# Designing an antibody against a Leptospira HicB-like protein

The target is a Leptospira protein containing a HicB-like antitoxin domain. Its site combines a strand edge, an adjoining loop and a helical face bearing nonpolar and acidic side chains.

Target sequence: MKYTVEIVKTNTGFSAHVPDLPGVFTVGDSVKEVETFIQEAIQLHLQGYEEDGLPTPDSKTDVIWIEV

Starting antibody Fv: VH: QVQLLESGGKLVKPGGSLRLSCAASGFTFSNYDMIWIRQAPGKGLEWISYISEDGSTIIYADSLMGRFTISRDNAKNSLYLQMNSLRTEDTAVYYCARRFVYYTPHIFVIGPASHWGQGTLVTVSS VL: DIVMTQSPLSLPVTPGEPASISCRSSQSLLLFDFYNLLEWYLQKPGQSPQLLIYLASYRRSGVPDRFSGSGSGTDFTLKISRVEAEDAGVYYCMQNLDFPFTFGGGTKVEIK

Backbone model:
Amino acid sequence: MKYTVEIVKTNTGFSAHVPDLPGVFTVGDSVKEVETFIQEAIQLHLQGYEEDGLPTPDSKTDVIWIEV
Amino acid sequence: QVQLLESGGKLVKPGGSLRLSCAASGFTFSNYDMIWIRQAPGKGLEWISYISEDGSTIIYADSLMGRFTISRDNAKNSLYLQMNSLRTEDTAVYYCARRFVYYTPHIFVIGPASHWGQGTLVTVSS
Amino acid sequence: DIVMTQSPLSLPVTPGEPASISCRSSQSLLLFDFYNLLEWYLQKPGQSPQLLIYLASYRRSGVPDRFSGSGSGTDFTLKISRVEAEDAGVYYCMQNLDFPFTFGGGTKVEIK
């Protein structure tokens, strides 16, 4: 299963979250670091969703970039 | 089926002690943080204590003034609340609830208090 | 402590009509610009509280879509688009951003 990850540059580094998995995010000093952390966080979230009776959402979010 | 069942509530006199239990079934208890919430008759909800999944983090509401102790036994799927020096204002229905969370300096997985027990009534009266 | 203020305290509603409940926090509940750590609960008469909404706006599985949560920062709203008889009870908001976790004072929804 693949999930879209949004990575945002912050004042103190980077953060990442998953639009289709609410409540999962990570922070770190680099894009590579947050990519690694978000993979672990996704697995933890999917475990908690199943045991909490929350739906396990399909990956339905697409990301496009629009230049302005 | 996820179940949380509180027990041990009864009538006690001021100054007395009481131990509440919360028996968990239908889920992997050791993966969940646990909380105690109480509700005085006709009043709103008050959070009182929190324990992490492995017991390494324990937090109490200041209103308890050190009189209560939360603990858990993951081998027995049980959560406990030891209540000492009971006062009339401790009269309430006591609920246990579970939360799936995982926090490190870098990772945040935030689940809600998704399941609550049915509650056990503690009455403190002279 | 984060103070949670709900309004109204009592809300009589005609079946089929909308209902709206406000919850305000004394400080922002927004964590890292991503999620507002606010939950909504319904306590039906004689029952324990049950989770409706988490992270301010996400419905728990099995909660009807007539319930919706919105807001960010310090101002939050729970809406019921068409109130039904089984929606009667006391609604509570709760923040879990910082200890002590705190609840709003509750809003009693009564069906007329």

Numbering is sequential along each chain. All structures and outcomes here are computed, not measured. Each step modifies the reference, meaning the best design so far, and only improvements carry forward.

## 1. Heavy-chain valine 109 to isoleucine

This CDR-H3 valine rests against target Ala41 and His45. Relative to the reference, the swap is predicted to be neutral for binding. Isoleucine keeps both contacts and reaches target Leu44, suggesting room for an extra carbon.

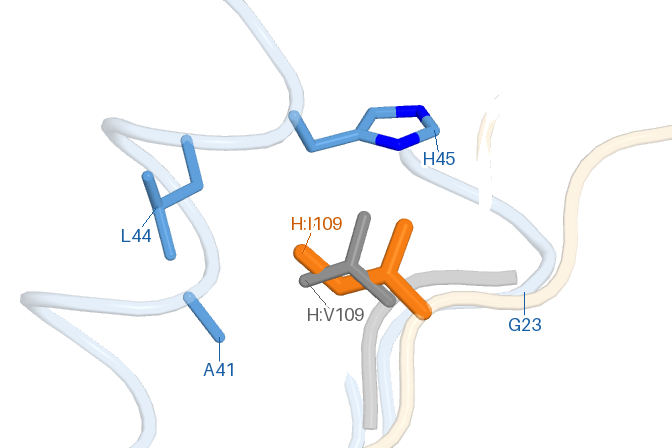
Heavy-chain valine 109 (gray) to isoleucine (orange), with target Ala41, Leu44 and His45 (blue). Only one of the repeated predictions is pictured each time, with dashes for its possible hydrogen bonds; the text follows the consensus of the predictions, so the two can differ.

## 2. Heavy-chain histidine 106 to isoleucine

This CDR-H3 histidine hydrogen-bonds to the target's Val27 backbone and touches Phe37. The binder bearing isoleucine is predicted to fall far below the reference. Backbone pairing and the Phe37 contact survive, but isoleucine cannot supply the side-chain hydrogen bond, a likely cause.

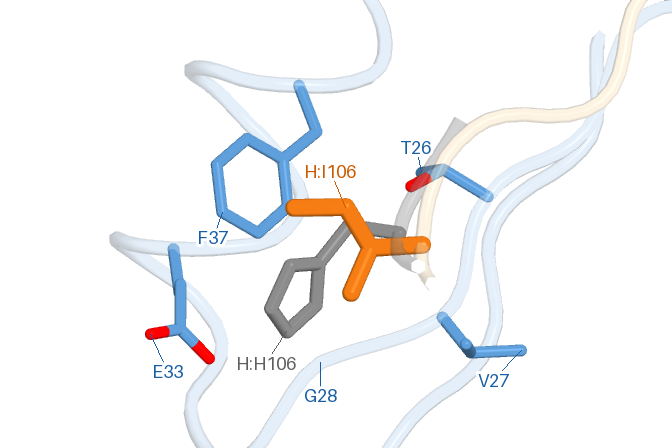
Heavy-chain histidine 106 to isoleucine, with target Thr26, Val27 and Phe37.

## 3. Light-chain tyrosine 54 to phenylalanine

This framework tyrosine lies against target Leu54. Swap versus reference: the prediction is a tie. The ring now meets target Tyr49 instead, and the hydroxyl appears dispensable.

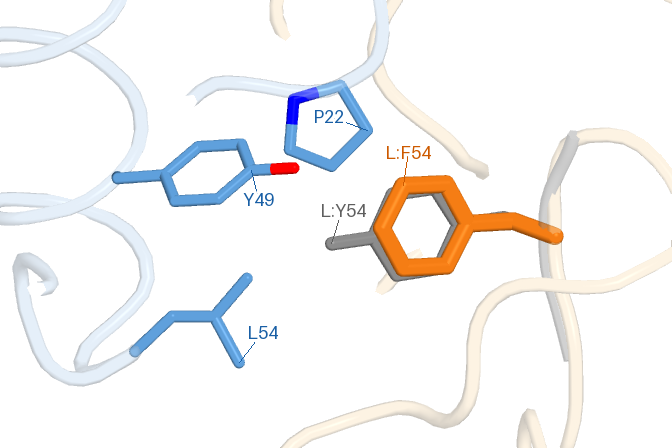
Light-chain tyrosine 54 to phenylalanine, with target Pro22, Tyr49 and Leu54.

## 4. Light-chain phenylalanine 32 to histidine

This CDR-L1 ring contacts target Phe25. The variant is predicted to bind more strongly and becomes the reference. Histidine still touches Phe25, while heavy-chain Asn31 replaces heavy-chain Tyr32 in bonding to target Glu51. These contacts do not clearly explain the gain.

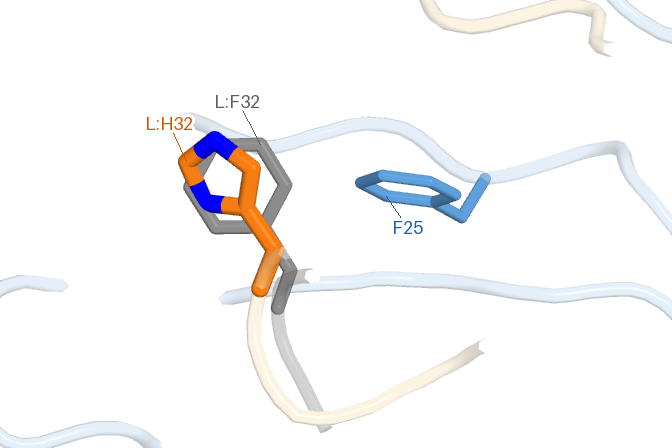
Light-chain phenylalanine 32 to histidine, with target Phe25.

## 5. Heavy-chain isoleucine 110 to serine

This CDR-H3 isoleucine meets target Gly23 through both packing and a backbone hydrogen bond. The swap is expected to be very detrimental relative to the reference. Serine keeps only the bond, so nonpolar bulk probably matters alongside backbone pairing.

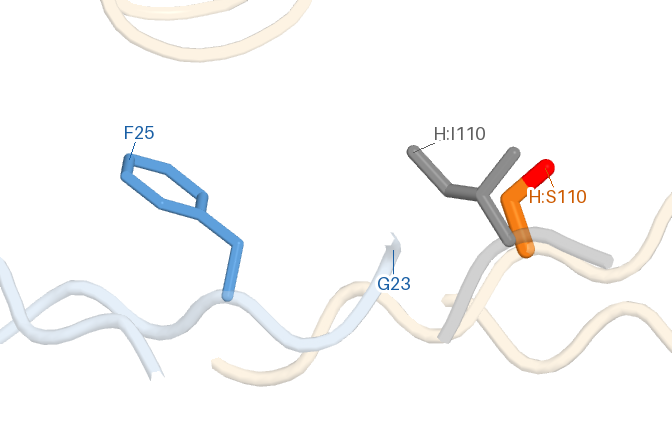
Heavy-chain isoleucine 110 to serine, with target Gly23 and Phe25.

## 6. Light-chain tyrosine 35 to histidine

This CDR-L1 tyrosine covers target Pro22, Gly23 and Phe25 and hydrogen-bonds to the Gly23 backbone. The binder bearing histidine underperforms the reference in prediction. The bond and the Phe25 contact remain, but the smaller ring seems to cover the target loop less well.

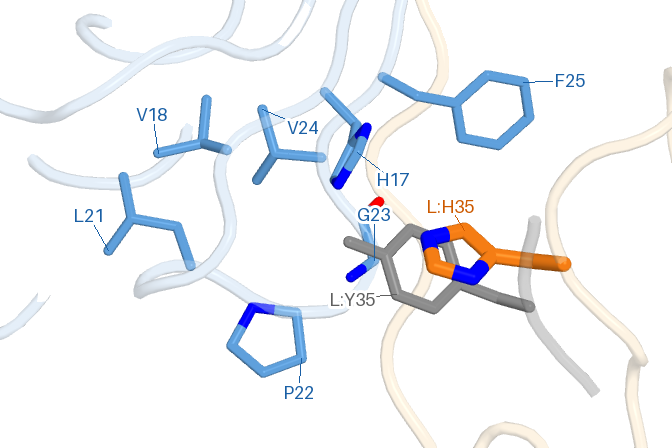
Light-chain tyrosine 35 to histidine, with target Pro22, Gly23 and Phe25.

## 7. Heavy-chain valine 109 to threonine

The reference still has valine against target Ala41 and His45. Compared with it, threonine is computed to be far worse. A hydrogen bond to His45 replaces the packing. Since isoleucine is tolerated, the likely problem is burying a hydroxyl where nonpolar carbon fits.

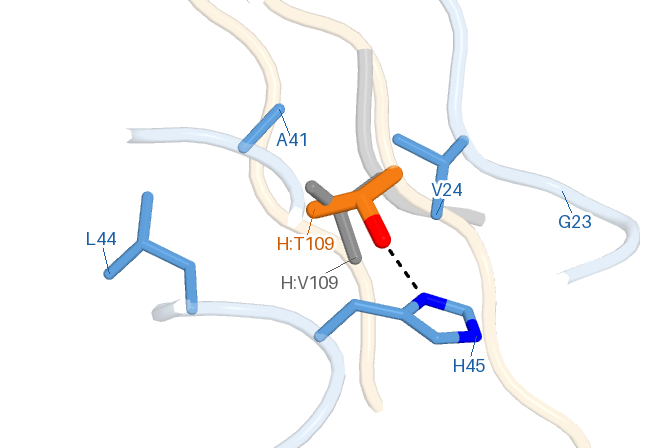
Heavy-chain valine 109 to threonine, with target Ala41 and His45.

## 8. Light-chain tyrosine 54 to alanine

In the current reference, this tyrosine hydrogen-bonds to target Tyr49. The variant's predicted binding is much weaker. Alanine makes no lasting target contact. Given the result with phenylalanine, losing the ring probably matters more than losing the bond.

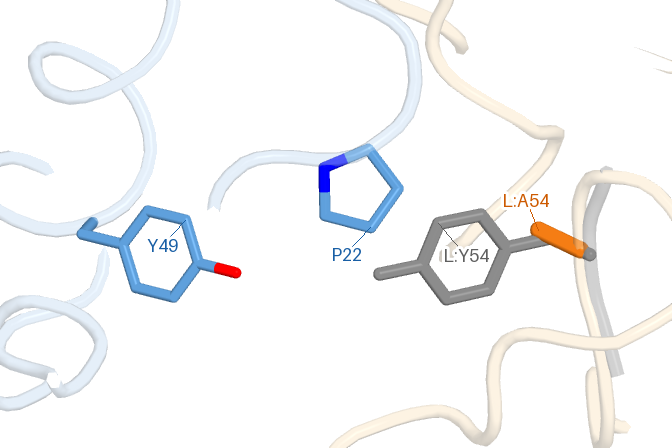
Light-chain tyrosine 54 to alanine, with target Pro22 and Tyr49.

## 9. Light-chain leucine 31 to valine

This CDR-L1 leucine leans on target Phe25. Relative to the reference, the swap is expected to harm binding greatly. Valine has no consistent target contact; it may be too short, or its branching may alter the loop.

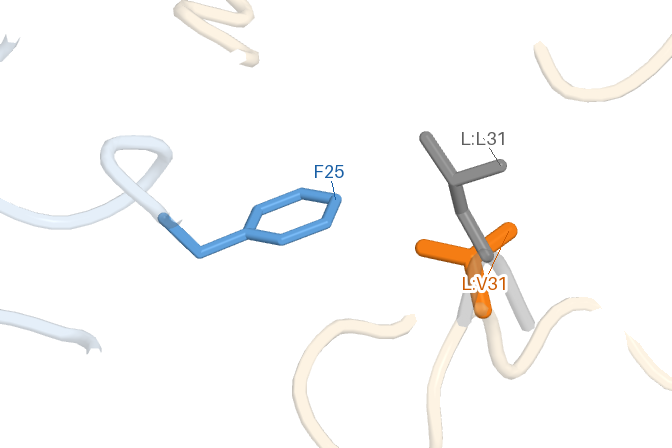
Light-chain leucine 31 to valine, with target Phe25.

## 10. Heavy-chain tyrosine 102 to proline

This CDR-H3 tyrosine sits against target Leu44. The modelled binder bearing proline trails the reference by a wide margin. Proline only grazes Leu44, and its constrained backbone may also distort CDR-H3.

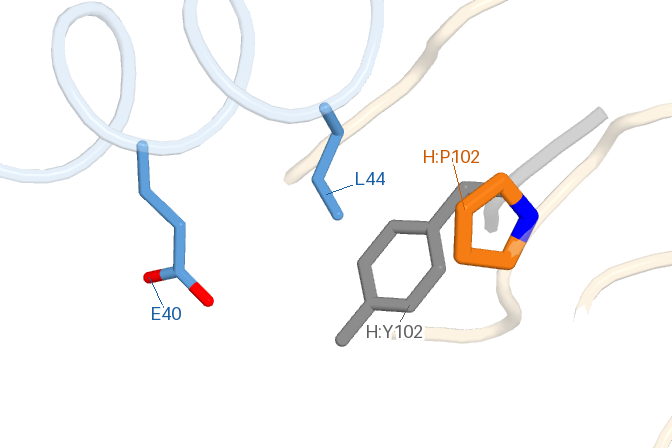
Heavy-chain tyrosine 102 to proline, with target Glu40 and Leu44.

## 11. Heavy-chain phenylalanine 108 to tryptophan

This CDR-H3 residue lies against target Phe25 and pairs with its backbone. Against the reference, the prediction is worse. Tryptophan keeps both interactions and reaches target Val27, but light-chain Leu31 and Phe34 lose contact with target Phe25 and Ser15, respectively. The larger ring may crowd its neighbours.

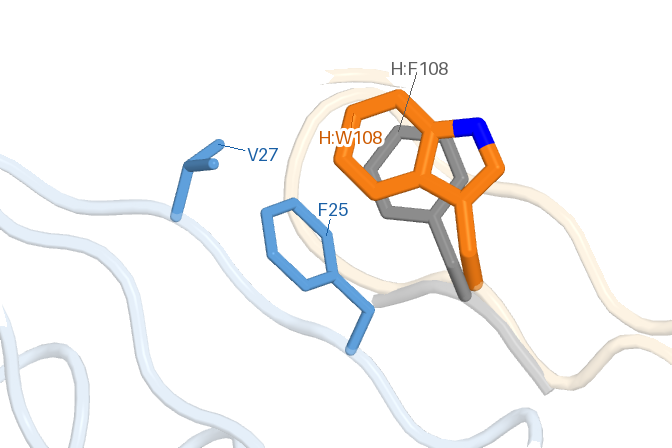
Heavy-chain phenylalanine 108 to tryptophan, with target Phe25 and Val27.

## 12. Heavy-chain asparagine 31 to arginine

This CDR-H1 asparagine touches and hydrogen-bonds to target Glu51. The variant is predicted to bind more tightly and becomes the reference. Arginine bonds to the target's Gln47 backbone, contacts Gly48 and forms a salt bridge with Glu50. Its length and positive charge plausibly suit this acidic stretch.

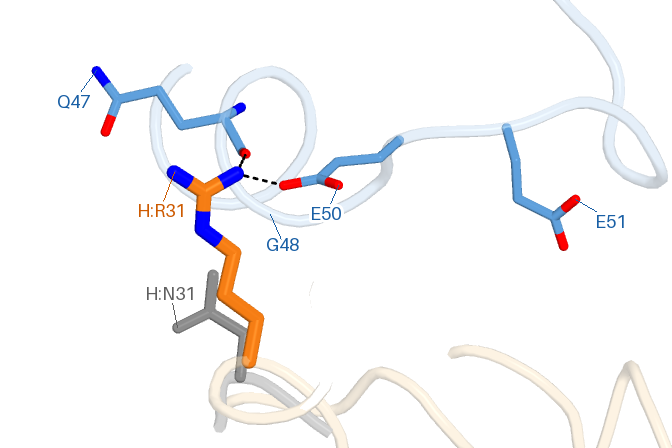
Heavy-chain asparagine 31 to arginine, with target Gln47, Gly48, Glu50 and Glu51.

## 13. Heavy-chain tyrosine 32 to histidine

This CDR-H1 tyrosine now hydrogen-bonds to the backbone of target Gly48 and Glu50. The swap is predicted to be detrimental relative to the reference. Histidine bonds to target Glu51 instead, perhaps lacking the reach for those backbone groups, and heavy-chain Phe100 leaves target Leu44.

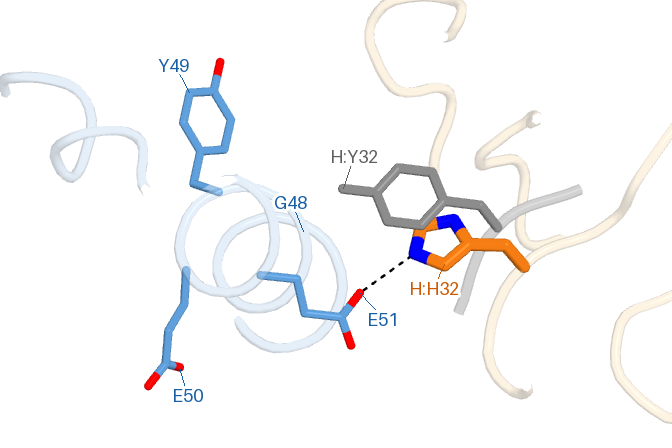
Heavy-chain tyrosine 32 to histidine, with target Gly48, Glu50 and Glu51.

## 14. Light-chain leucine 31 to glycine

This leucine still touches target Phe25. The binder bearing glycine is predicted to fare far worse than the reference. It cannot be placed reliably on the target, so its contacts are unknown. As with valine, CDR-L1 may lose support that leucine provides.

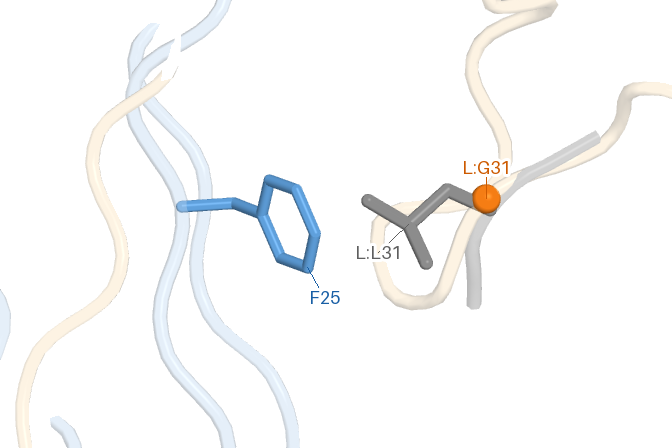
Light-chain leucine 31 to glycine, overlaid on the reference's pose, with target Phe25.

## 15. Light-chain phenylalanine 34 to glycine

This CDR-L1 ring spans target Ser15, His17 and Phe25. Set beside the reference, glycine is computed to be far worse. The binding geometry is uncertain, but removing the ring plausibly costs both packing and loop rigidity.

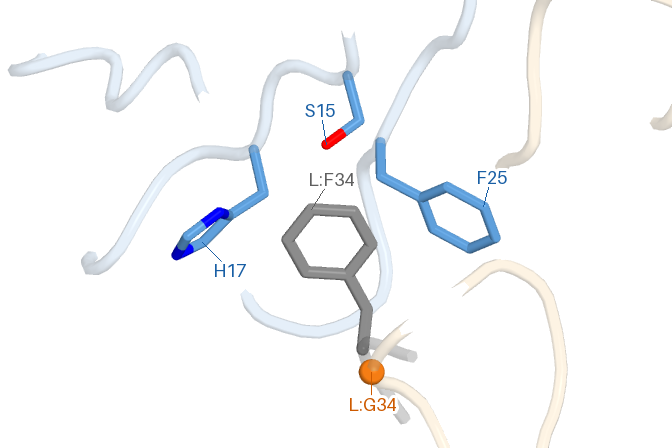
Light-chain phenylalanine 34 to glycine, with target Ser15, His17 and Phe25.

## 16. Light-chain histidine 32 to isoleucine and arginine 60 to tyrosine

The histidine contacts target Phe25, while the CDR-L2 arginine has no stable target partner. The double variant is predicted to bind more strongly and becomes the reference. Isoleucine keeps the Phe25 contact, and tyrosine likewise finds no stable partner. Elsewhere, heavy-chain Arg31 gains a salt bridge to target Glu51, and light-chain Leu31 loses its Phe25 contact. Neither swap can be credited alone.

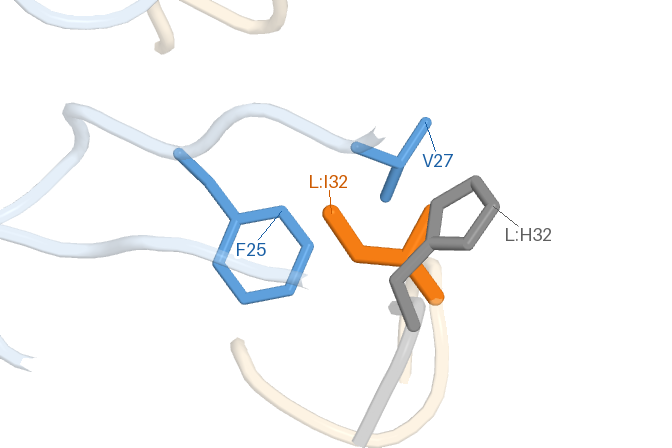
Light-chain histidine 32 to isoleucine, with target Phe25 and Val27.

## What this target wants

The best design, predicted to be far better than the start, carries heavy-chain Arg31 and light-chain Ile32 and Tyr60.

Final sequence: VH: QVQLLESGGKLVKPGGSLRLSCAASGFTFSRYDMIWIRQAPGKGLEWISYISEDGSTIIYADSLMGRFTISRDNAKNSLYLQMNSLRTEDTAVYYCARRFVYYTPHIFVIGPASHWGQGTLVTVSS VL: DIVMTQSPLSLPVTPGEPASISCRSSQSLLLIDFYNLLEWYLQKPGQSPQLLIYLASYRYSGVPDRFSGSGSGTDFTLKISRVEAEDAGVYYCMQNLDFPFTFGGGTKVEIK

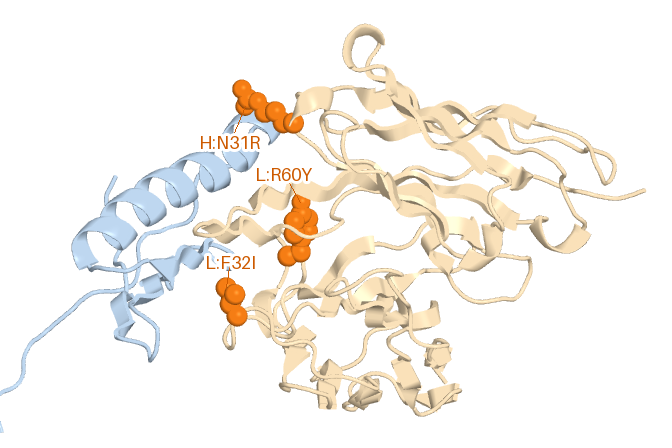
The final complex, with the target pale blue, the binder pale orange and changed side chains as orange spheres.

The predictions favor a CDR-H3 that pairs with the backbone of target Gly23, Phe25 and Val27, using heavy-chain Ile110 for bulk, Phe108 for a moderately sized ring and His106 for a side-chain hydrogen bond. Against the helix, they favor nonpolar valine or isoleucine at heavy-chain 109 and tyrosine at 102. Near target Glu50 and Glu51, they prefer positively charged heavy-chain Arg31 beside Tyr32.

On the light chain, they favor Leu31 and aromatic rings at 34, 35 and 54, around target Phe25 and Pro22, while light-chain position 32 accepts varied side chains. They disfavor small polar residues at heavy-chain 109 and 110, tryptophan at 108, proline at 102, and shortened side chains at light-chain 31, 34, 35 and 54.